The binder covers a mostly helical face of the flagellar protein FlgN from Betaproteobacteria, along with an adjoining loop. This surface mixes nonpolar side chains with charged ones and exposed backbone groups.

Target sequence: MPTQQRINDLTTYVAQWKAALAQLTEYRDTLLKINTKGVSLTDEAGNDLLQQRINTNDAAVLEHQRILIGMQSLLDRALSGENV

Starting binder, a 93-residue minibinder: MDALEKFERFIKSYGIKDEAKKSIKKIVRELQKAAKEFKGFDGKKNYEKFQKKLWKNAKKIKEELEKSGISESNANFIVDRFYAYMLLEIIDD

A model of the two together, with the target as the first chain:
């Protein structure tokens, strides 16, 4: 049987990862809208960073989704009485 | 939700001092006023002019964040969000 502290920790971790994923998703949506308008996202030197930012953020979204799925599974199993 | 609201939600967890939040909020509000003046102008030149203004203010925001104790890595992360949200506000219908 998992401890109450372990369950509380897993609940907190799931909430934190959900919040982080939501922030990345909002940023992704913003970058895609900028891309749809055909506008560059330039740095101070004038280099267009848009595709690099999209690619980096997409990778982070996938990583966070994978972690969240695993963390939610651990929480669900702990809540059912499994020692995780 | 406008750029200021998105930005405030994003920075909520970073433990930024109230003085710095107030200073940054003032910068963002002035940029929102400027963004309204750039809407409807010729796209490329208006975007470049506004983007230069954004970078100037992004440096000020980064300085305020770092004075508040935020790491350079996190300050860059926050400024990236600020920049994208403000740019979208000028180009979004």
């Amino acid at each position: 049987m998992p401890t109450q502290q372990r369950i509380n920790d897993l609940t907190t971790y799931v909430a934190q990862w959900k919040a982080a994923l939501a922030q990345l998703t909002e940023y992704r949506d913003t970058l895609l809208k900028i891309n749809t308008k055909g506008v560059s996202l330039t740095d101070e030197a004038g280099n267009d960073l848009l595709q690099q930012r999209i690619n980096t953020n997409d990778a982070a979204v996938l990583e966070h989704q994978r972690i969240l799925i695993g963390m939610q599974s651990l929480l669900d199993r702990a809540l059912s009485g499994e020692n995780v | 939700m406008d750029a200021l609201e998105k930005f405030e939600r994003f920075i909520k967890s970073y433990g930024i001092k109230d003085e710095a939040k107030k200073s940054i909020k003032k910068i963002v509000r002035e940029l929102q006023k400027a963004a309204k003046e750039f809407k409807g102008f010729d796209g490329k030149k208006n975007y470049e002019k506004f983007q230069k203004k954004l970078w100037k203010n992004a440096k000020k925001i980064k300085e305020e964040l770092e004075k508040s104790g935020i790491s350079e890595s996190n300050a860059n992360f926050i400024v990236d969000r600020f920049y994208a949200y403000m740019l979208l506000e000028i180009i979004d219908d």

All structures and binding outcomes here are computed, with no affinity measurement behind them. Each mutant is built on, and compared with, the best design so far, called the working design. Changes are always in the binder, and FlgN residues are marked as the target's.

What happens with alanine in place of Phe10, a helix 1 residue that packs against target Gln23?

Prediction: Computed binding goes up, and this mutant becomes the working design. Ala10 hardly reaches Gln23, but binder Arg81 now hydrogen-bonds to it, and binder Phe77 settles against target Leu24 and Tyr27. Removing the ring may let helix 4 sit more snugly.

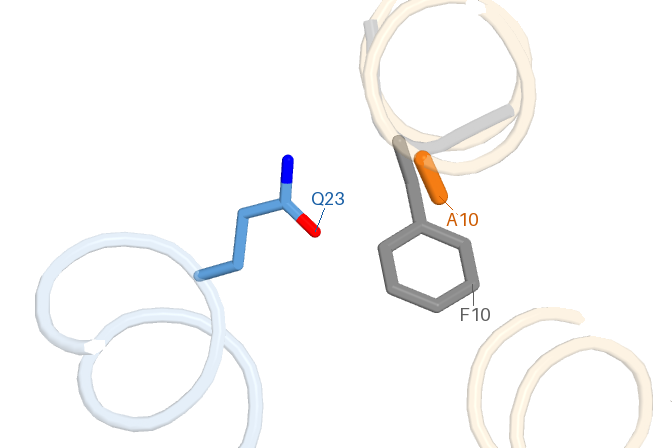
Alanine in place of Phe10 beside target Gln23, with the old side chain gray, the new one orange and target residues blue. In every panel, a dashed line is a polar contact in that particular model; only those that persist from model to model count as bonds in the text.

Helix 4 receives isoleucine in place of Phe77 and glutamine in place of Ile91. The former lies on target Leu24 and Tyr27, the latter on target Ile34, Lys37 and Val39. How does binding respond?

Prediction: The mutant is a poorer predicted binder. Ile77 makes no lasting contact, and Gln91 keeps Lys37 and Val39 but loses Ile34. Either loss of nonpolar packing could be responsible.

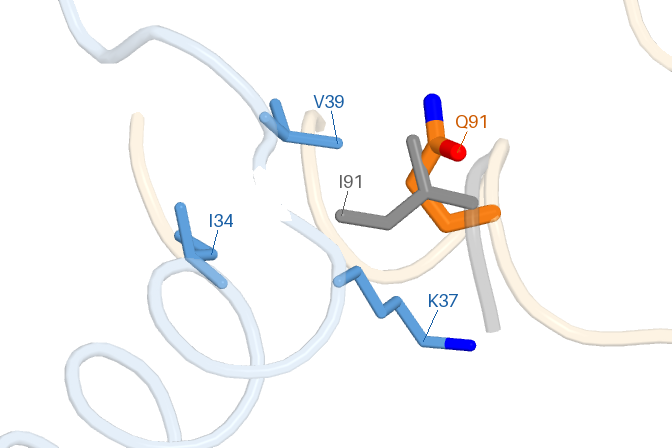
Glutamine in place of Ile91, with target Ile34, Lys37 and Val39.

Lys59 in helix 3 forms a salt bridge with target Glu44. What does methionine in place of Lys59 do?

Prediction: Computed binding stays about level, and the working design stands. The bridge disappears, as does binder Gln51's hydrogen bond to target Thr42. The charge pair may be worth little because water competes for it.

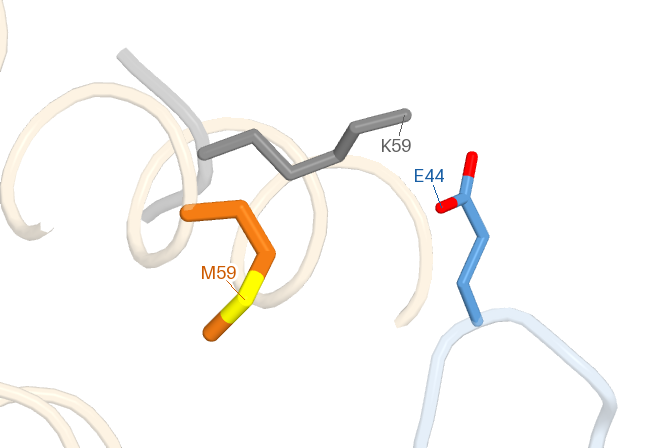
Methionine in place of Lys59, with target Glu44.

And what about asparagine in place of Lys59, at that same salt bridge?

Prediction: Again computed binding holds steady, so lysine stays. Asn59 hydrogen-bonds to target Glu44, but a charged, a polar and a nonpolar side chain all serve about equally here.

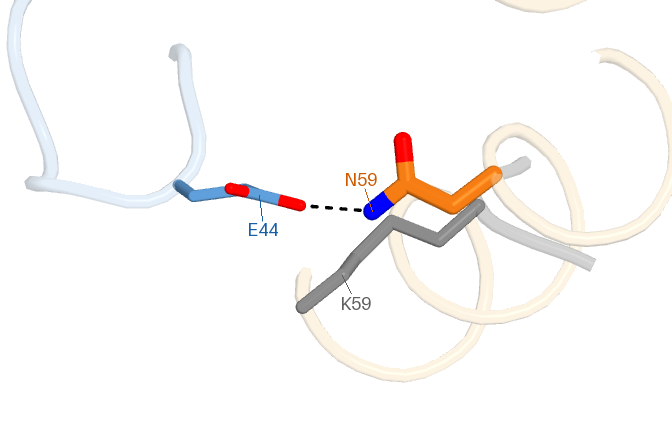
Asparagine in place of Lys59, with target Glu44.

Helix 4 takes leucine in place of Phe77, phenylalanine in place of Arg81 and glutamate in place of Tyr83. Phe77 covers target Leu24 and Tyr27, Arg81 meets target Gln23 and Tyr27, and Tyr83 packs on target Leu41 while hydrogen-bonding to the Thr42 backbone. What follows?

Prediction: Computed binding goes down. Leu77 loses touch with the target, although Phe81 covers Leu24 and Tyr27, and Glu83 trades the tyrosine's contacts for a salt bridge with target Arg53. Losing Phe77 is a plausible cause, but it is not tested alone.

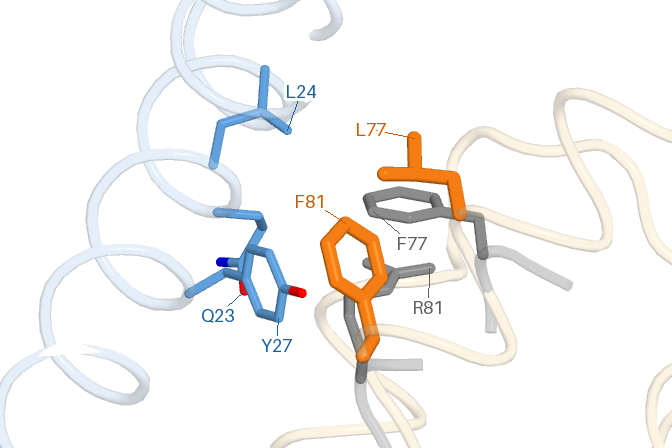
Phenylalanine in place of Arg81 and leucine in place of Phe77, with target Gln23, Leu24 and Tyr27.

Arg9 in helix 1 pairs with target Glu26. Trp55 in helix 3 lies along target Thr42, Asp43 and Glu44, hydrogen-bonding to the Thr42 backbone. What comes of lysine in place of Arg9 with glutamate in place of Trp55?

Prediction: This is a far poorer predicted binder, and no reliable bound arrangement emerges. Lysine preserves the positive charge, so suspicion falls on Glu55, which removes a broad ring and would put negative charge beside an acidic loop.

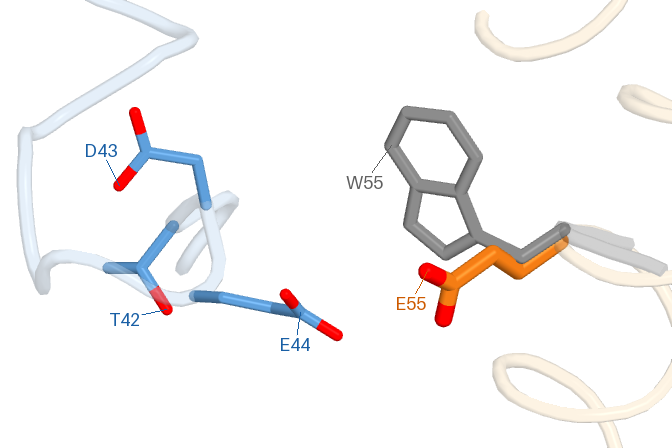
Glutamate in place of Trp55, with target Thr42, Asp43 and Glu44.

Consider glutamine in place of Lys6, valine in place of Arg9 and arginine in place of Tyr83. The first two positions contact target Glu26 from helix 1, while Tyr83 meets target Leu41 and Thr42. Does binding shift?

Prediction: Computed binding is essentially unchanged, and nothing is carried forward. Gln6 still rests on Glu26, Val9 gives up the salt bridge and packs on target Gln23, and Arg83 retains the hydrogen bond to the Thr42 backbone. Neither Arg9's bridge nor Tyr83's ring seems indispensable.

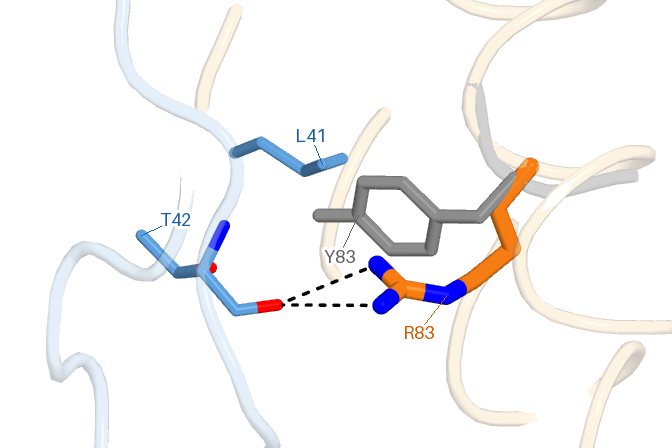
Arginine in place of Tyr83, with target Leu41 and Thr42.

Lys6 touches target Glu26, while Tyr47 in helix 3 and Tyr83 hydrogen-bond to the target backbone at Ser40 and Thr42, respectively. What is the effect of histidine in place of Lys6, with phenylalanine in place of both Tyr47 and Tyr83?

Prediction: Computed binding goes down steeply. His6 only grazes Glu26, Phe47 keeps its packing on target Val39 without the hydrogen bond, and Phe83 has no stable contact. The missing hydroxyls probably leave the loop poorly anchored, though their separate contributions are unknown.

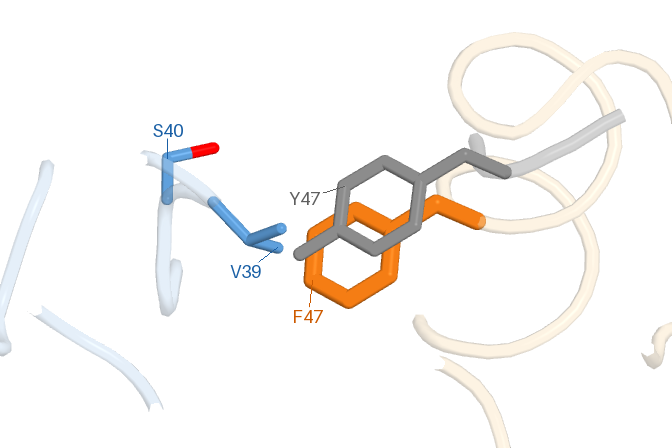
Phenylalanine in place of Tyr47, with target Val39 and Ser40.

How does the binder fare with leucine in place of Phe77, which rests on target Leu24 and Tyr27, and methionine in place of Arg81, which contacts target Gln23 and Tyr27?

Prediction: It is a poorer predicted binder. Leu77 touches target Leu24 and Ala60 but not Tyr27, while Met81 packs on Gln23, Leu24 and Tyr27 with no hydrogen bond. An aliphatic side chain may be a weak substitute for the ring at 77.

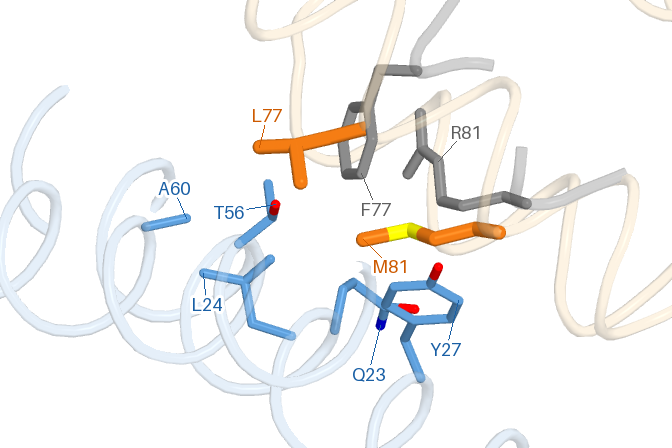
Leucine in place of Phe77 and methionine in place of Arg81, with target Gln23, Leu24, Tyr27 and Ala60.

Now methionine in place of Arg81 comes with isoleucine in place of Leu87, a helix 4 residue lying against target Ile34. What results?

Prediction: Computed binding goes up, and both changes enter the working design. Met81 packs on target Gln23 and Tyr27, and Ile87 reaches target Leu41 as well as Ile34. Fuller nonpolar packing may explain the gain, and Met81's presence here points toward Leu77 as the previous mutant's liability.

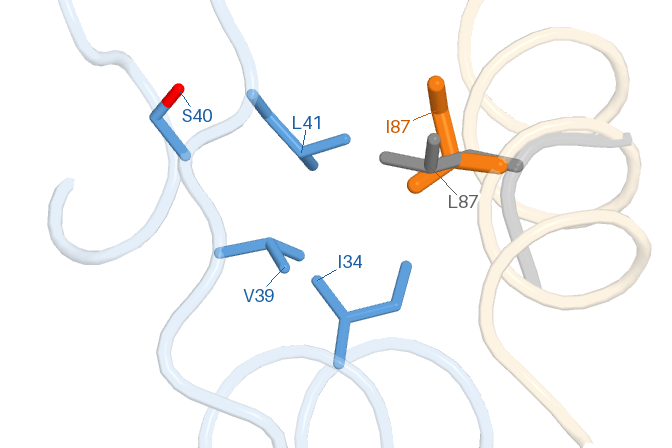
Isoleucine in place of Leu87, with target Ile34, Val39, Ser40 and Leu41.

Neither Lys44 in the binder's helix 3 nor Ile78 in helix 4 steadily touches the target. What do proline in place of Lys44 and leucine in place of Ile78 bring?

Prediction: Computed binding barely moves, and neither is kept. Both positions remain out of contact, which fits the result, although binder Met81 slips off target Gln23.

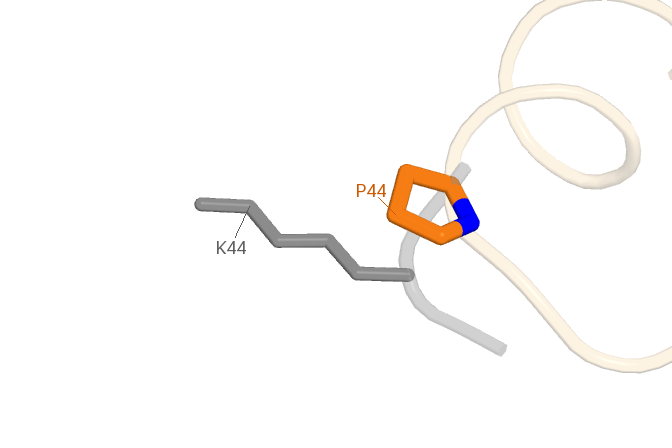
Proline in place of the binder's Lys44, with no target residue near enough to draw.

Take glutamine in place of Lys6, leucine in place of Phe77 and threonine in place of Ile87. Lys6 brushes target Glu26 and Thr30, Phe77 covers target Leu24 and Tyr27, and Ile87 meets target Ile34 and Leu41. Which way does binding go?

Prediction: Computed binding goes down. Gln6 stays marginal and Thr87 keeps both partners, but Leu77 holds only Leu24. Helix 1 gains contacts while helix 3 loses some with the target loop. The recurring loss of packing between position 77 and Tyr27 is a likely contributor.

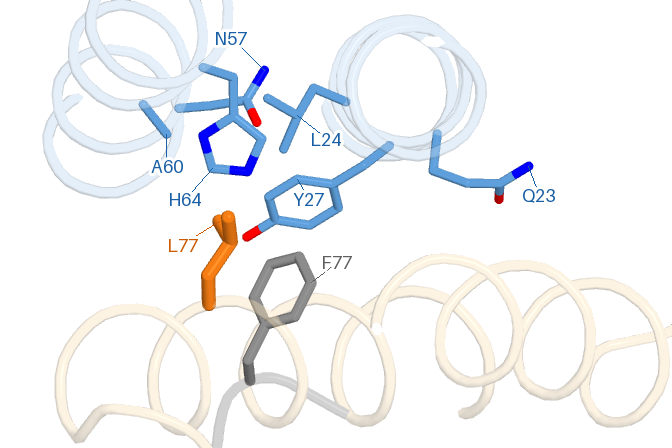
Leucine in place of Phe77, with target residues including Leu24, Tyr27 and Ala60.

In helix 4, Asp80 pairs with target Arg53, Ala84 sits against target Tyr27, and Leu88 touches target Thr30 and Lys33. What about glutamate in place of Asp80, serine in place of Ala84 and isoleucine in place of Leu88?

Prediction: The mutant is a much poorer predicted binder. All three positions keep their partners, so the contacts do not explain the drop. Serine's hydroxyl might be unwelcome in a snug, nonpolar spot.

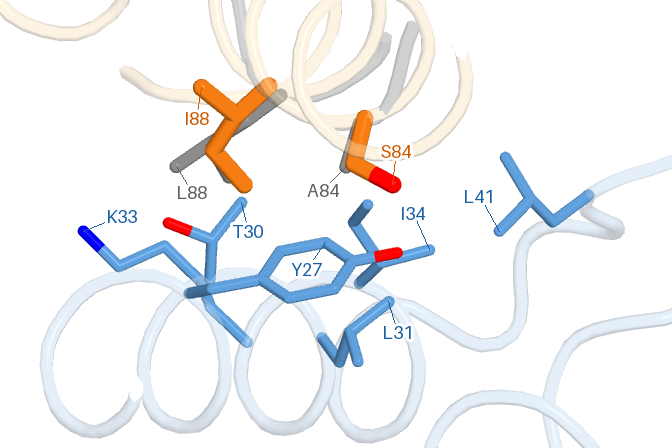
Serine in place of Ala84 and isoleucine in place of Leu88, with target residues including Tyr27, Thr30 and Lys33.

The binder's Glu30, in helix 2, has no regular target contact, whereas Tyr83 engages target Leu41 and Thr42. What happens with lysine in place of Glu30 and glutamate in place of Tyr83?

Prediction: A better predicted binder results and becomes the working design. Lys30 stays off the interface, while Glu83 exchanges the loop contacts for a salt bridge with target Arg53, already paired with binder Asp80. That bridge is the likelier source of the gain, though an indirect effect of Lys30 is possible.

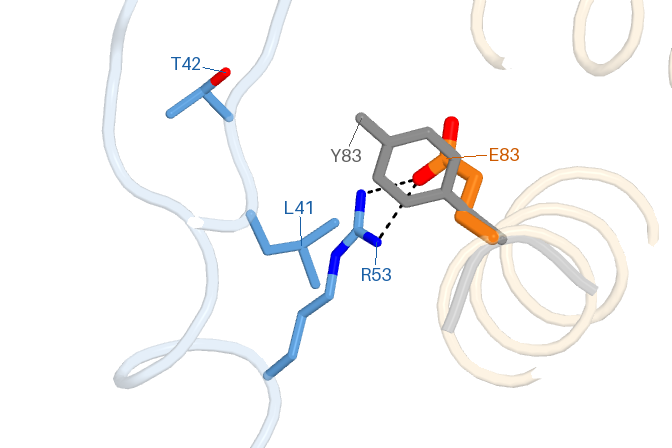
Glutamate in place of Tyr83, with target Leu41, Thr42 and Arg53.

Arg9 pairs with target Glu26, Ala84 faces target Tyr27, and Ile91 packs on target Ile34 and Lys37. How do glutamine in place of Arg9, leucine in place of Ala84 and glycine in place of Ile91 play out?

Prediction: Computed binding goes down sharply. Gln9 and Gly91 make no lasting contacts, while Leu84 touches target Tyr27, Thr30, Leu31 and Ile34. Those extra contacts may reflect crowding, and glycine both removes packing and tends to loosen a helix.

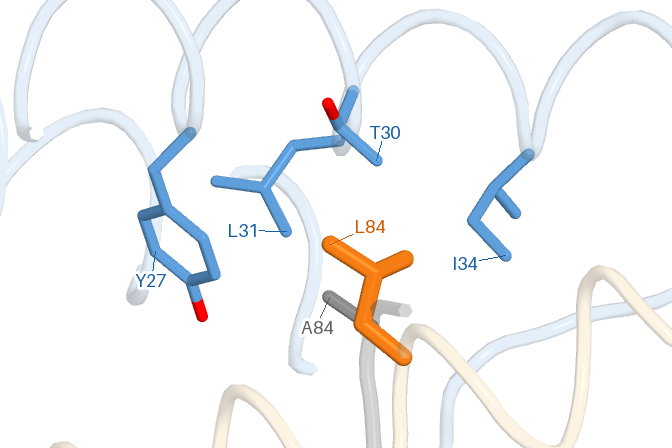
Leucine in place of Ala84, with target Tyr27, Thr30, Leu31 and Ile34.

What follows from aspartate in place of Met1, arginine in place of Lys59 and alanine in place of Leu88? Met1 is clear of the target, Lys59 pairs with target Glu44, and Leu88 rests on target Thr30 and Lys33.

Prediction: Computed binding goes up, and all three join the working design. Asp1 makes no contact, Arg59 keeps the bridge, and Ala88 just brushes Thr30. Binder Tyr85 gains packing on target Tyr27, and Ile91 on Lys33, though binder Lys6 comes near that like-charged lysine. Less bulk at 88 may help helix 4 settle, but no change is isolated.

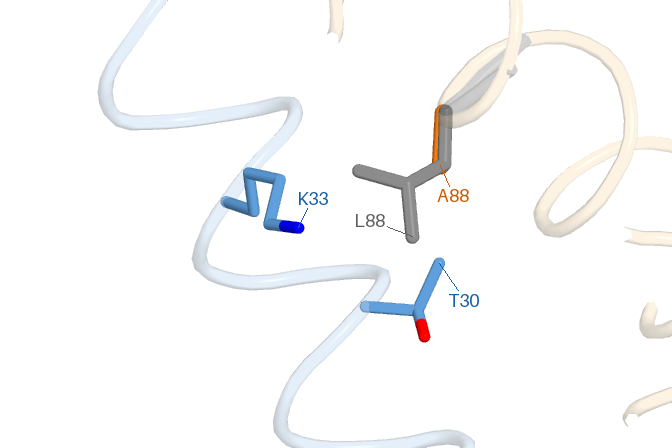
Alanine in place of Leu88, with target Thr30 and Lys33.

The binder's Ser13, in a loop, and its Asn57, in helix 3, lack steady target contacts. Do valine in place of Ser13 and serine in place of Asn57 matter?

Prediction: Computed binding is much the same, so the working design stays. Neither new side chain engages the target, which probably explains the indifference.

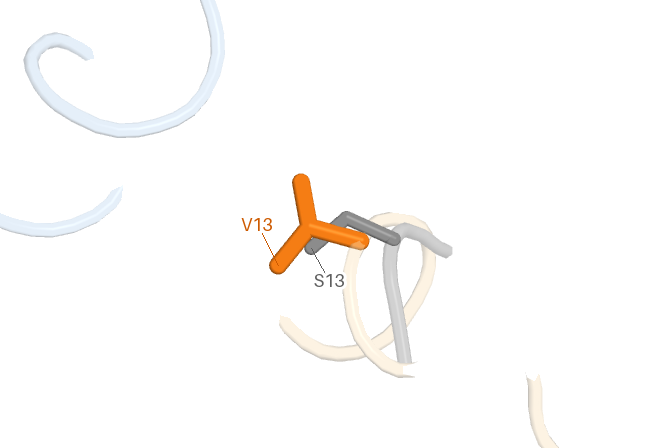
Valine in place of Ser13, with no target residue near enough to draw.

Arg9 and Asp80 form salt bridges with target Glu26 and Arg53, respectively. Tyr85 in helix 4 spans target Glu26, Tyr27 and Thr30, hydrogen-bonding to the Tyr27 backbone. What about methionine in place of Arg9, glycine in place of Asp80 and alanine in place of Tyr85?

Prediction: This mutant is a far poorer predicted binder. Both bridges vanish, Met9 scarcely meets target Gln23, and Ala85 only skims Thr30. New interactions, from the Gly80 backbone to Tyr27 and from binder Lys6 to Glu26, apparently cannot offset the losses.

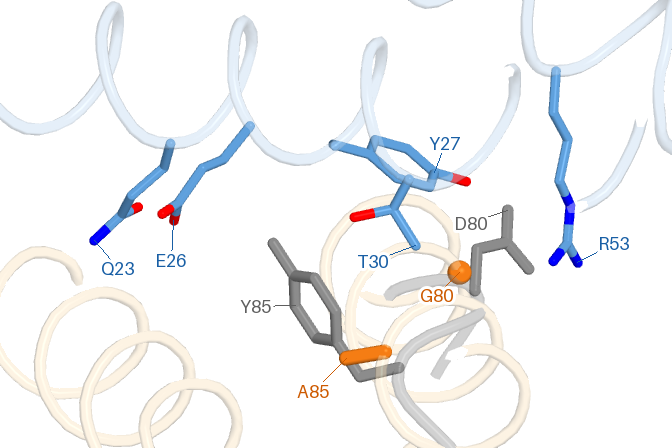
Alanine in place of Tyr85 and glycine in place of Asp80, with target Glu26, Tyr27, Thr30 and Arg53.

The best design overall carries Asp1, Ala10, Lys30, Arg59, Met81, Glu83, Ile87 and Ala88. It is a far better predicted binder than the start, with a confidently modelled interface.

Final sequence: DDALEKFERAIKSYGIKDEAKKSIKKIVRKLQKAAKEFKGFDGKKNYEKFQKKLWKNARKIKEELEKSGISESNANFIVDMFEAYMIAEIIDD

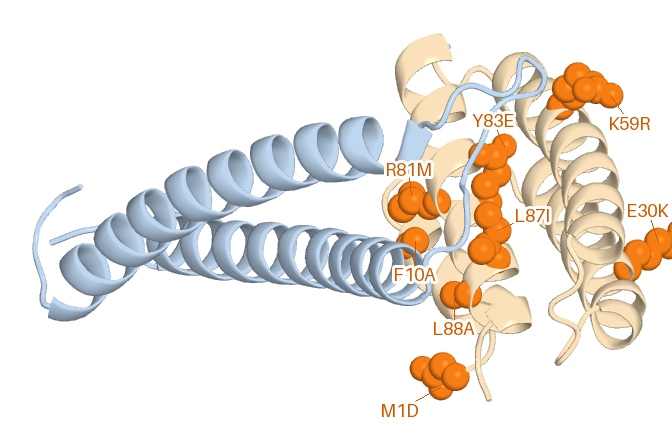
The final complex, with the target pale blue, the binder pale orange and side chains that differ from the start as orange spheres.

Against FlgN, the predictions favor a closely fitted helix 4. Binder Phe77, Met81, Ala84 and Tyr85 gather around target Tyr27, Ile87 and Ile91 cover target Ile34 and its nonpolar neighbors, and acidic side chains at 80 and 83 meet target Arg53. On helix 3, they favor Tyr47 and Trp55, rings that both pack against the target loop and hydrogen-bond to its backbone. Alanine suits positions 10 and 88, while the salt bridges from 9 and 59 appear dispensable.

The predictions disfavor aliphatic replacements for Phe77, larger or polar residues at 84, an acid at 55, loss of Ile91's nonpolar bulk, and removal of the polar groups at 47 and 83 together or the side chains at 80 and 85 together. Most of these preferences are inferred from combined changes, since only positions 10 and 59 are tested alone.